# Mutating a nanobody against dynein light chain

Target, dynein light chain: MAQHALTAVIKLCEMEPEMQGFAIETGIRAAQDKSNEQEIASYIKKTFEEKYQPNWHCIVGRNFGAHVTFEAKNYIYFYIGQMGVLLFKSA

Starting nanobody, numbered sequentially along the chain: EVQLVESGGGLVQPGGSLRLSCAASGGTISGYFMGWFRQAPGKEREFVAAIDTGSGLTAYADSVKGRFTISADNSKNTAYLQMNSLKPEDTAVYYCAKHIGGAGTDWGQGTLVTVSS

Computed backbone of the complex, before any changes:
Amino acid sequence: MAQHALTAVIKLCEMEPEMQGFAIETGIRAAQDKSNEQEIASYIKKTFEEKYQPNWHCIVGRNFGAHVTFEAKNYIYFYIGQMGVLLFKSA
Amino acid sequence: EVQLVESGGGLVQPGGSLRLSCAASGGTISGYFMGWFRQAPGKEREFVAAIDTGSGLTAYADSVKGRFTISADNSKNTAYLQMNSLKPEDTAVYYCAKHIGGAGTDWGQGTLVTVSS
Repeated sequence: MAQHALTAVIKLCEMEPEMQGFAIETGIRAAQDKSNEQEIASYIKKTFEEKYQPNWHCIVGRNFGAHVTFEAKNYIYFYIGQMGVLLFKSA
Repeated sequence: EVQLVESGGGLVQPGGSLRLSCAASGGTISGYFMGWFRQAPGKEREFVAAIDTGSGLTAYADSVKGRFTISADNSKNTAYLQMNSLKPEDTAVYYCAKHIGGAGTDWGQGTLVTVSS
């Protein structure tokens, strides 16, 4: 679990600063606590829906392409180590 | 409510370095995410870096990765941003933030960094 295991890098973001901070915090916590990508994605989605209301979608994986439509100011794509996290709101 | 005071801003040449400090009072930084944001003239405030003061895990905007290093000293109740290889586009007011999960964010007043020849 050494310090070299996890550093997050934001690749693309359309979120207000407070929401952005919460997304990064939630992603890092999920990566520390969960054992696979699906559990990480589920945790992040559910956490965001509790705070910001449905419908949020989260995709977690090491190698994926994505092109999605999202509600303005409700999109972030970041890496935790080598693992990509895409989080966005769409009806 | 915590009070956050930034310091260390100033005028620096391209390629130079600065170290920003964020001293907290009225509350601890230990166990919280501390962050740096910046706002250039005419732009929205943008994320720069964050640290989980409990675990030491860090996050960076892609534009500063490899040039900036965030750190924290819980015993001094202070967060730091080491900025190296500064570029004119790094010119902004830099704000320290304490993120308390879902409860919101405490902001400092900001410190100006100007990168110019």

All structures and binding effects described here are computed, not measured.

Trial 1. F33Y sharply weakens predicted binding relative to the starting design, our first reference. In CDR1 of the binder, Phe33 rests against Glu25 and Ile28 on a target helix, whereas the tyrosine variant cannot be placed on the target reliably. The only addition is a hydroxyl, so this spot may lack either the room or a hydrogen-bond partner for it. Phe33 stays.

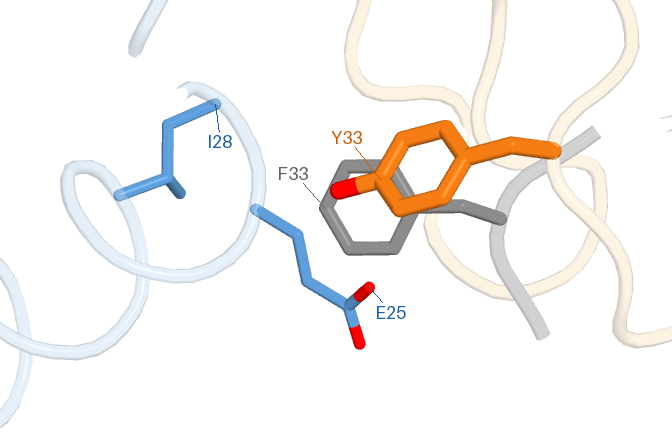
F33Y beside target Glu25 and Ile28, with the old side chain in gray, the new one in orange and the target's residues in blue. Throughout, dashed lines are the polar contacts of just the one model drawn; only those that persist from model to model count as bonds in the text.

Trial 2. The D52G+G101D change seems to hurt predicted binding badly. In the reference, the binder's Asp52 (CDR2) grazes target Gln32, and its Gly101 (CDR3) grazes target Phe22 and Glu25. The variant has no dependable docked structure. A new carboxylate near Glu25 could be unwelcome, or removing Asp52 could loosen CDR2, but the pair cannot be separated. Both are dropped.

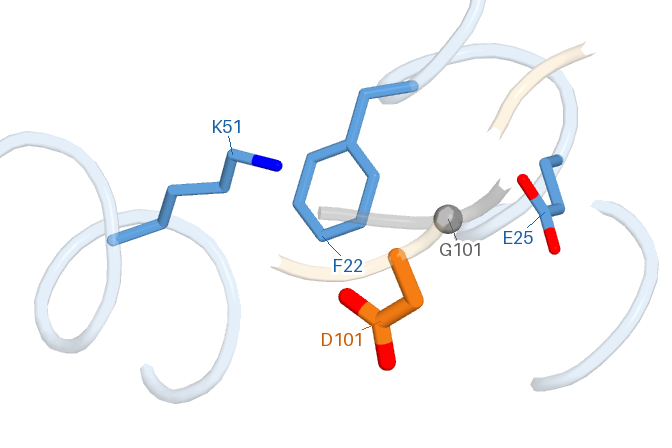
G101D with target Phe22, Glu25 and Lys51.

Trial 3. Think of G54I+G102M as a predicted upgrade to binding. Binder position 54, in CDR2, makes no lasting contact as either residue. In CDR3, Gly102 only skims target Lys51, while the long, flexible methionine lies against target Phe22, Glu50 and Lys51. The binder's Gly101 backbone gains a hydrogen bond to Lys51, though its His99 lets go of Phe22 and loses its hydrogen bond to Glu25. The new CDR3 contacts may outweigh those losses, but neither mutation is tested alone. This becomes the reference.

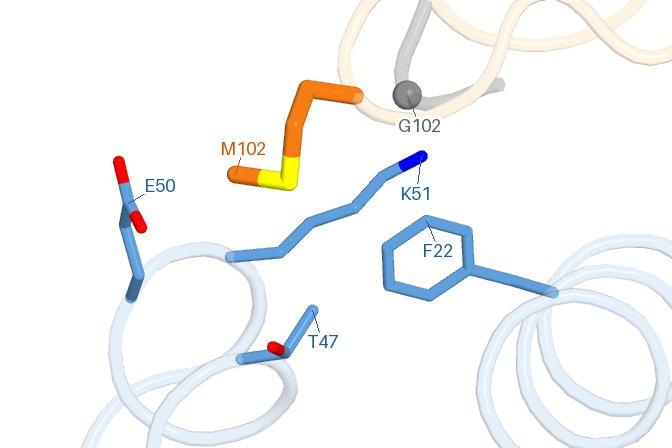
G102M with target Phe22, Thr47, Glu50 and Lys51.

Trial 4. With G104L+T105D, the predicted affinity of the binder for the target falls steeply. Both sit in CDR3, where Gly104 brushes target Lys51 and Thr105 leans on target Glu18. After the swap, no trustworthy binding arrangement emerges. Aspartate would bring a negative charge up to Glu18, and leucine adds bulk where there was no side chain, so either could be responsible. The reference stands.

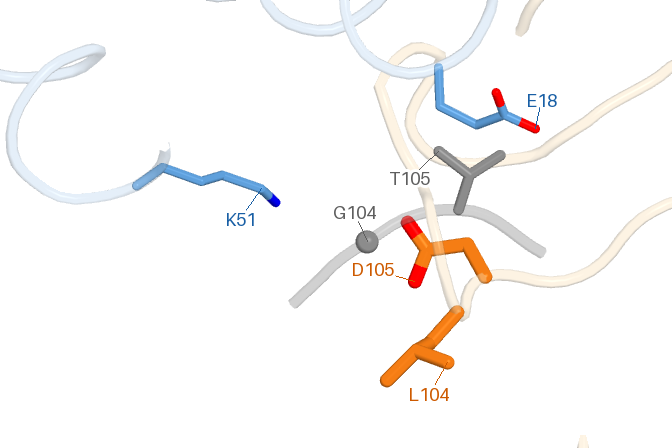
G104L+T105D with target Glu18 and Lys51.

Trial 5. For L57S+G104L, predicted binding improves greatly over the reference. In CDR2, Leu57 sits against target Leu6, Ile28 and Gln32. Serine still touches Leu6 and Ile28, and it adds hydrogen bonds to the Leu6 backbone and to Gln32. Next door, the binder's Thr58 now pairs backbone to backbone with Leu6, suggesting that a small polar residue lets CDR2 lie closer along the target's strand. Binder Leu104 only grazes target Glu18, and contacts lapse between binder Arg45 and target Pro17 and between binder Met102 and target Glu50.

Serine looks like the main contributor, though it is not isolated. Since Leu104 can be accommodated here, suspicion for trial 4 also shifts toward T105D. Both new mutations are carried forward.

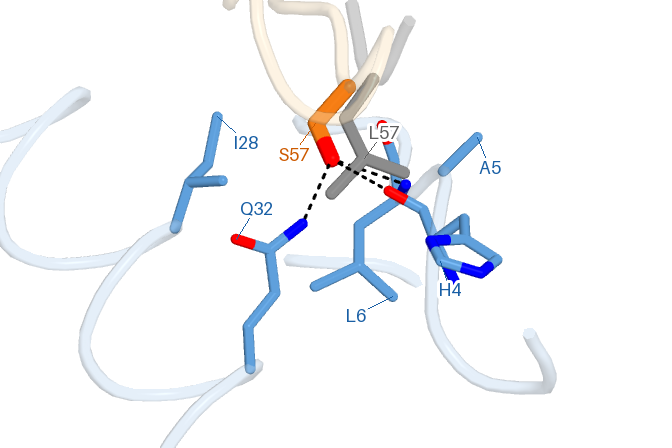
L57S among target His4, Ala5, Leu6, Ile28 and Gln32.

Trial 6. The S57N+A59V change appears to hurt considerably in the prediction. At binder position 57, asparagine keeps the contacts with target Leu6 and Ile28, including the hydrogen bond to the Leu6 backbone, but loses the one to Gln32. Also in CDR2, Ala59 touches only target Ala8, while valine reaches Ile10, Ile24 and Ile28 as well. Binder Thr58 gains a hydrogen bond to target Thr7, and binder Ile100 meets target Glu25. The added contact does not pay off, perhaps because larger side chains crowd a snug site. Neither mutation is kept.

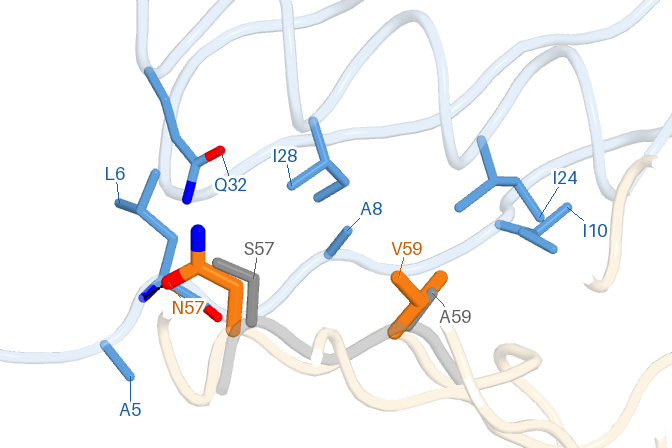
S57N+A59V with target Leu6, Ala8, Ile10, Ile24, Ile28 and Gln32.

Trial 7. G101Y+A103N counts as a downgrade to modelled binding. Tyrosine at binder position 101 preserves the backbone hydrogen bond to target Lys51 and lays its ring against Phe22 and Glu25. Binder Ala103 lightly touches target Glu18 and Lys51, whereas asparagine finds no regular partner. The contacts do not readily explain the decline, although CDR3 may need the flexibility of glycine. The reference is unchanged.

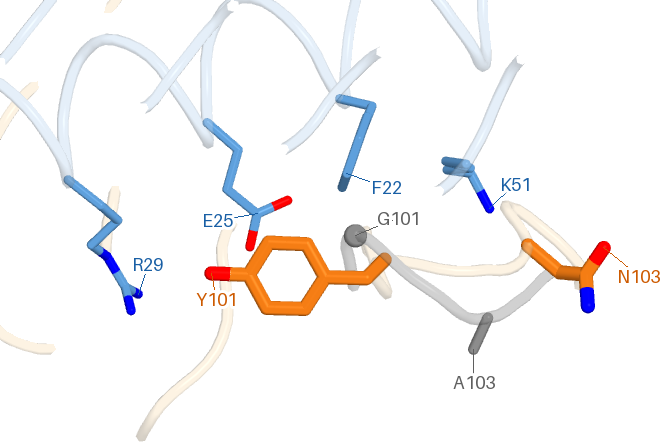
G101Y+A103N with target Phe22, Glu25, Arg29 and Lys51.

Trial 8. With M102G+L104N, the computed affinity rises. By now the binder's Met102 only skims target Lys51, and the restored glycine skims Glu18 and Lys51. Binder Leu104 gives up its faint contact with Glu18, and asparagine makes no stable replacement. Meanwhile, Trp107 in the binder's framework settles against target Pro17. Shedding two underused hydrophobic side chains may let CDR3 sit more comfortably, though the credit cannot be divided. The pair enters the reference.

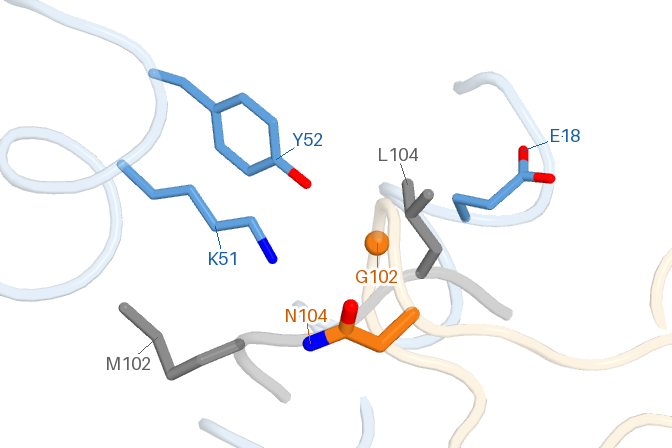
M102G+L104N near target Glu18, Lys51 and Tyr52, with the old binder laid onto the new pose.

Trial 9. H99D improves predicted binding relative to the reference. At this stage His99, in the binder's CDR3, has no persistent contact with the target. Aspartate puts a negative charge close to target Glu25, which would normally be unfavorable, so the contacts do not account for the gain. An effect on the loop's own shape is possible. Asp99 is kept.

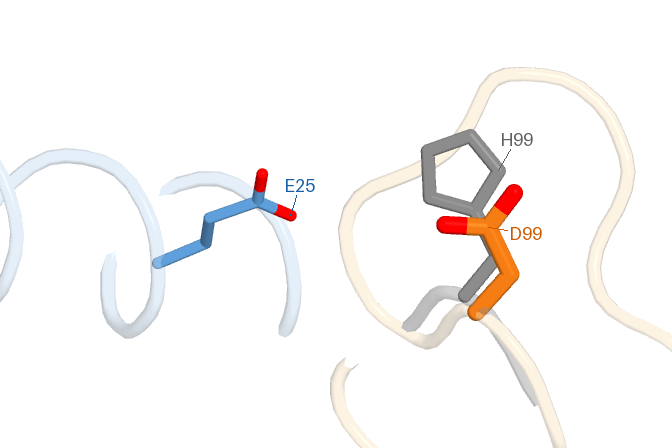
H99D beside target Glu25.

Trial 10. The A59I change looks harmful to predicted binding. Like valine earlier, isoleucine extends binder position 59 beyond target Ala8 to Ile10, Ile24 and Ile28. That seems a good hydrophobic match, but the binder's Thr58 loses its hydrogen bond to target Thr7, and its Tyr60 loses contact with the same residue. The branched side chain probably wedges the neighboring strands apart, which could also have contributed in trial 6. Ala59 stays.

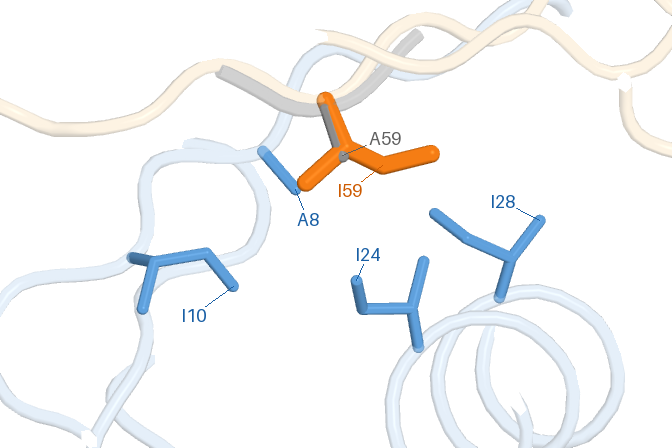
A59I with target Ala8, Ile10, Ile24 and Ile28.

Trial 11. Think of F33Y+I100P as a major downgrade to predicted binding. In the reference, binder Phe33 covers target Glu25 and Ile28, and binder Ile100 lies over Gly21 on the same helix. The variant yields no credible complex. Proline would restrict the CDR3 backbone, but F33Y was damaging enough alone that we learn little about I100P. Both are discarded.

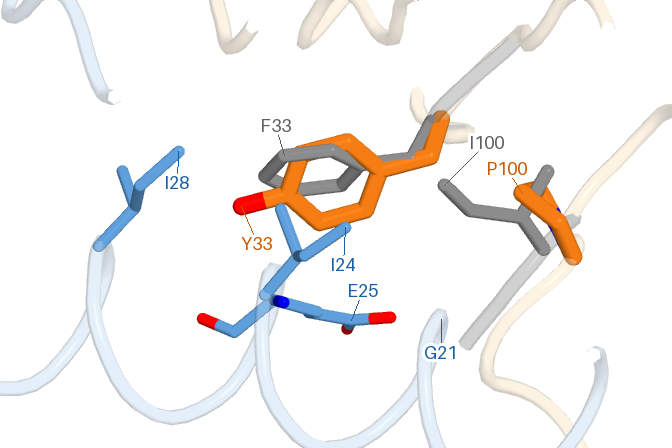
F33Y+I100P near target Gly21, Ile24, Glu25 and Ile28, with the variant laid onto the earlier design's pose.

Trial 12. With I54T+G101K, the expected affinity falls. Binder Ile54 just reaches target Gln3, and threonine does not hold that contact. Binder Gly101 hovers by target Gly21, Phe22, Glu25 and Lys51, while lysine presses against Phe22 and Glu25 without forming a salt bridge. The binder's Trp107 also comes away from target Pro17. A side chain at 101 may shift CDR3, though I54T could share the blame. The reference holds.

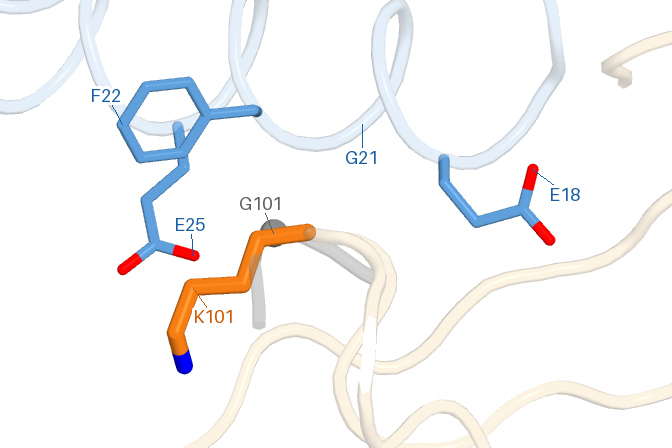
G101K with target Glu18, Gly21, Phe22 and Glu25.

Trial 13. Under S57Y+T58W, modelled binding deteriorates severely. The binder's Ser57 normally hydrogen-bonds to the target's Leu6 backbone and Gln32, while its Thr58 pairs with the backbone of Leu6 and Ala8 and hydrogen-bonds to Thr7. With aromatics at both positions, the binder has no convincing placement. The rings are probably too large for a stretch where the two backbones come so close. Neither is adopted.

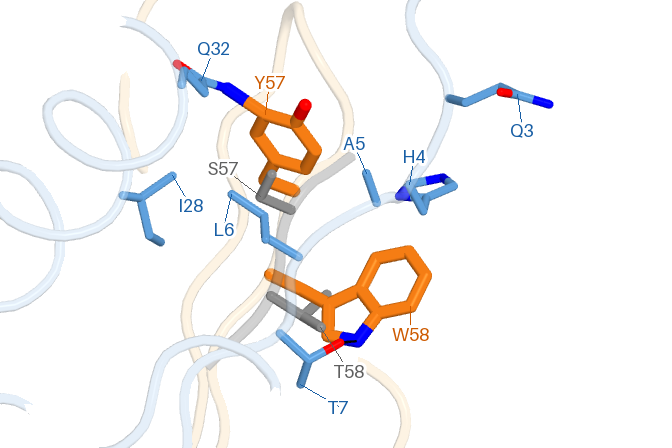
S57Y+T58W with target Gln3, His4, Ala5, Leu6, Thr7, Ile28 and Gln32.

Trial 14. The S57R change is predicted to hurt a great deal. Arginine still touches target Ile28 and Gln32, but it leaves Leu6 and makes neither of serine's hydrogen bonds. The binder's Thr58 also loses the backbone pairing with Leu6 that appeared in trial 5. As a lone mutation, this is the clearest sign that position 57 needs to be compact for that end of the strand to close up. Ser57 stays.

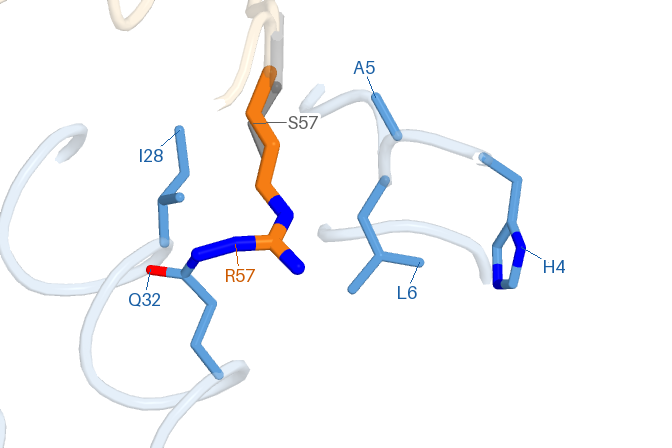
S57R among target His4, Ala5, Leu6, Ile28 and Gln32.

Trial 15. S55Y+G56P amounts to a downgrade in computed binding. In CDR2, Ser55 touches target Gln3 and hydrogen-bonds to Gln32, and tyrosine retains only the Gln3 contact. Binder position 56 brushes target Ala5 as either glycine or proline. The missing hydrogen bond is one plausible cost, and proline stiffening the turn is another. The pair is set aside.

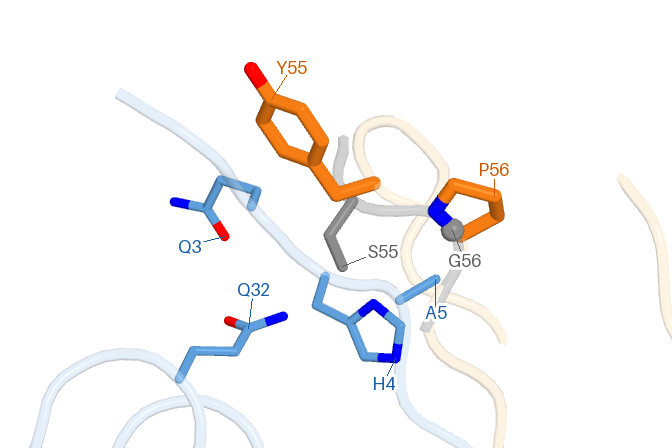
S55Y+G56P with target Gln3, His4, Ala5 and Gln32.

Trial 16. With F33E+S57I, predicted affinity drops a long way. Glutamate replaces the binder ring that rests on target Glu25 and Ile28, putting a negative charge by an acidic and a hydrophobic residue. Isoleucine removes the binder hydroxyl suited to bonding with the target's Leu6 backbone and Gln32. No reliable complex is found, and either mutation could be the cause. The reference remains.

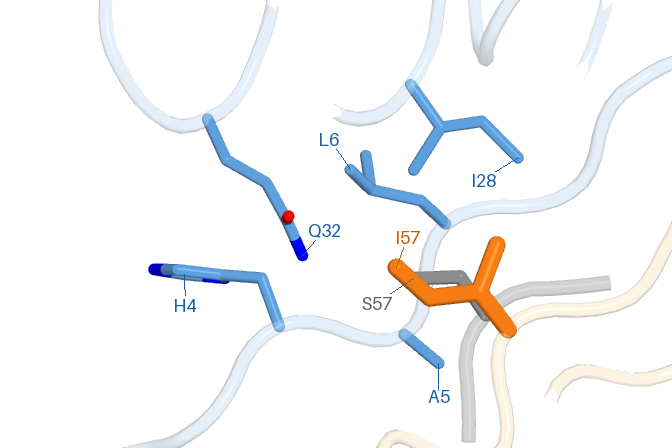
S57I among target His4, Ala5, Leu6, Ile28 and Gln32.

Trial 17. For G101F, predicted binding deteriorates markedly against the reference. The new CDR3 ring sits on target Gly21 and Glu25, where glycine made only glancing contact. Elsewhere, binder Phe33 leaves target Ile28, binder Phe37 leaves target Pro17, and the salt bridge from binder Glu44 to target Lys73 breaks. Such scattered losses suggest that the ring props the nanobody out of position. Gly101 is retained.

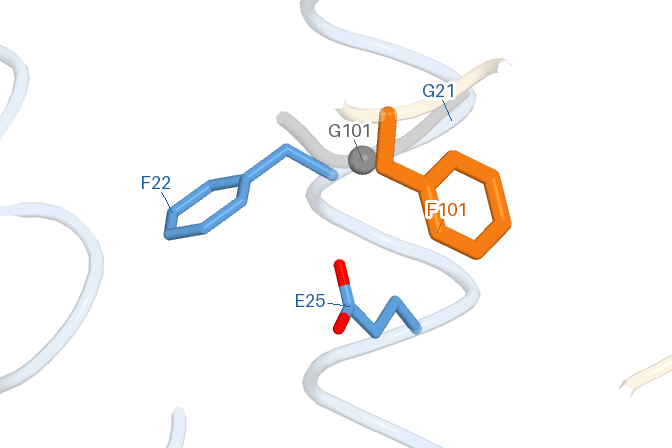
G101F with target Gly21, Phe22 and Glu25.

Trial 18. The F33L+S55D change seems to hurt predicted binding heavily. At binder position 33, leucine touches target Gly21 instead of Glu25 and Ile28. At position 55, aspartate keeps the hydrogen bond to target Gln32 but loses contact with Gln3. Binder Asp99 is no longer close to target Glu25, yet easing that charge pairing does not rescue the design. Losing the ring is a likely cause given trial 1, although S55D may contribute. Both are rejected.

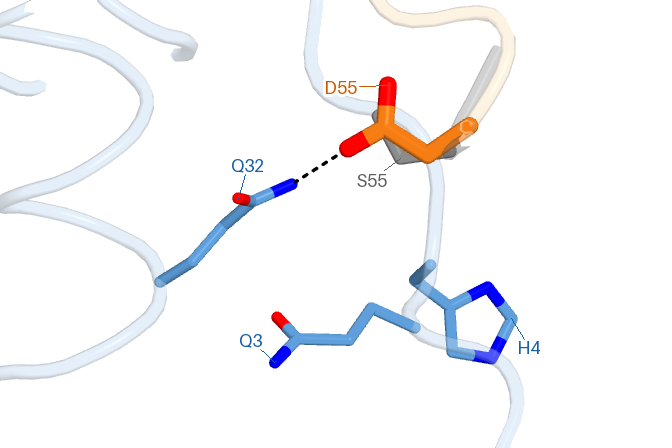
S55D with target Gln3, His4 and Gln32.

The best design overall is the reference set in trial 9, which differs from the start by G54I+L57S+H99D+G104N. It is predicted to bind far better than the starting nanobody, and its interface is modelled with confidence.

Final sequence: EVQLVESGGGLVQPGGSLRLSCAASGGTISGYFMGWFRQAPGKEREFVAAIDTISGSTAYADSVKGRFTISADNSKNTAYLQMNSLKPEDTAVYYCAKDIGGANTDWGQGTLVTVSS

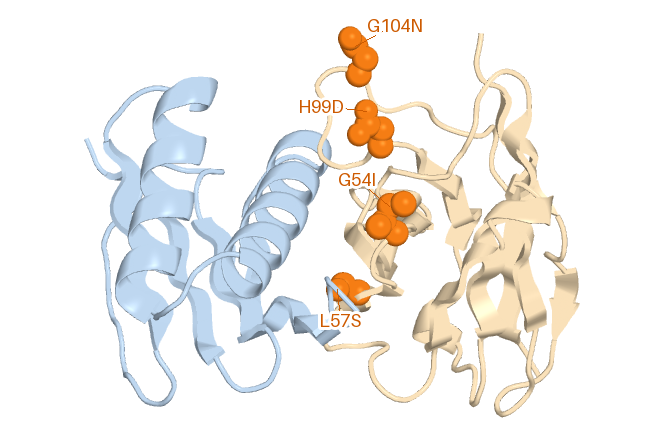
The whole final complex, with the target in pale blue, the binder in pale orange and the side chains that differ from the start as orange spheres.

So what does this target want? The predictions favor a binder that runs closely along the target's strand from Leu6 to Lys11. Binder Thr58, Tyr60 and Asp62 supply the backbone hydrogen bonds, with Asp62 also forming a salt bridge to Lys11 and binder Lys65 touching target Val9. Nearby binder side chains do best when small: serine at 55 and 57, where they can hydrogen-bond to target Gln32, and alanine at 59. Extra bulk here fares poorly even when it adds hydrophobic contact.

Against the target's helix, the predictions favor phenylalanine at binder position 33, covering Glu25 and Ile28. Every variant that replaces it does much worse, though only tyrosine is tested alone. The binder's framework adds Phe47 against target Ile10, Gln20 and Ile24, Phe37 and Trp107 against target Pro17, and the salt bridge from Glu44 to target Lys73. These framework positions are never mutated, so their importance is inferred from contacts.

In CDR3, the favored design has Ile100 over target Gly21, glycine at 101 and 102, asparagine at 104, and aspartate at 99, whose benefit remains unexplained. The predictions argue against a bulky side chain at binder position 101, more tentatively against an acid at 105 beside target Glu18, and against any new contact that comes at the cost of the close backbone pairing.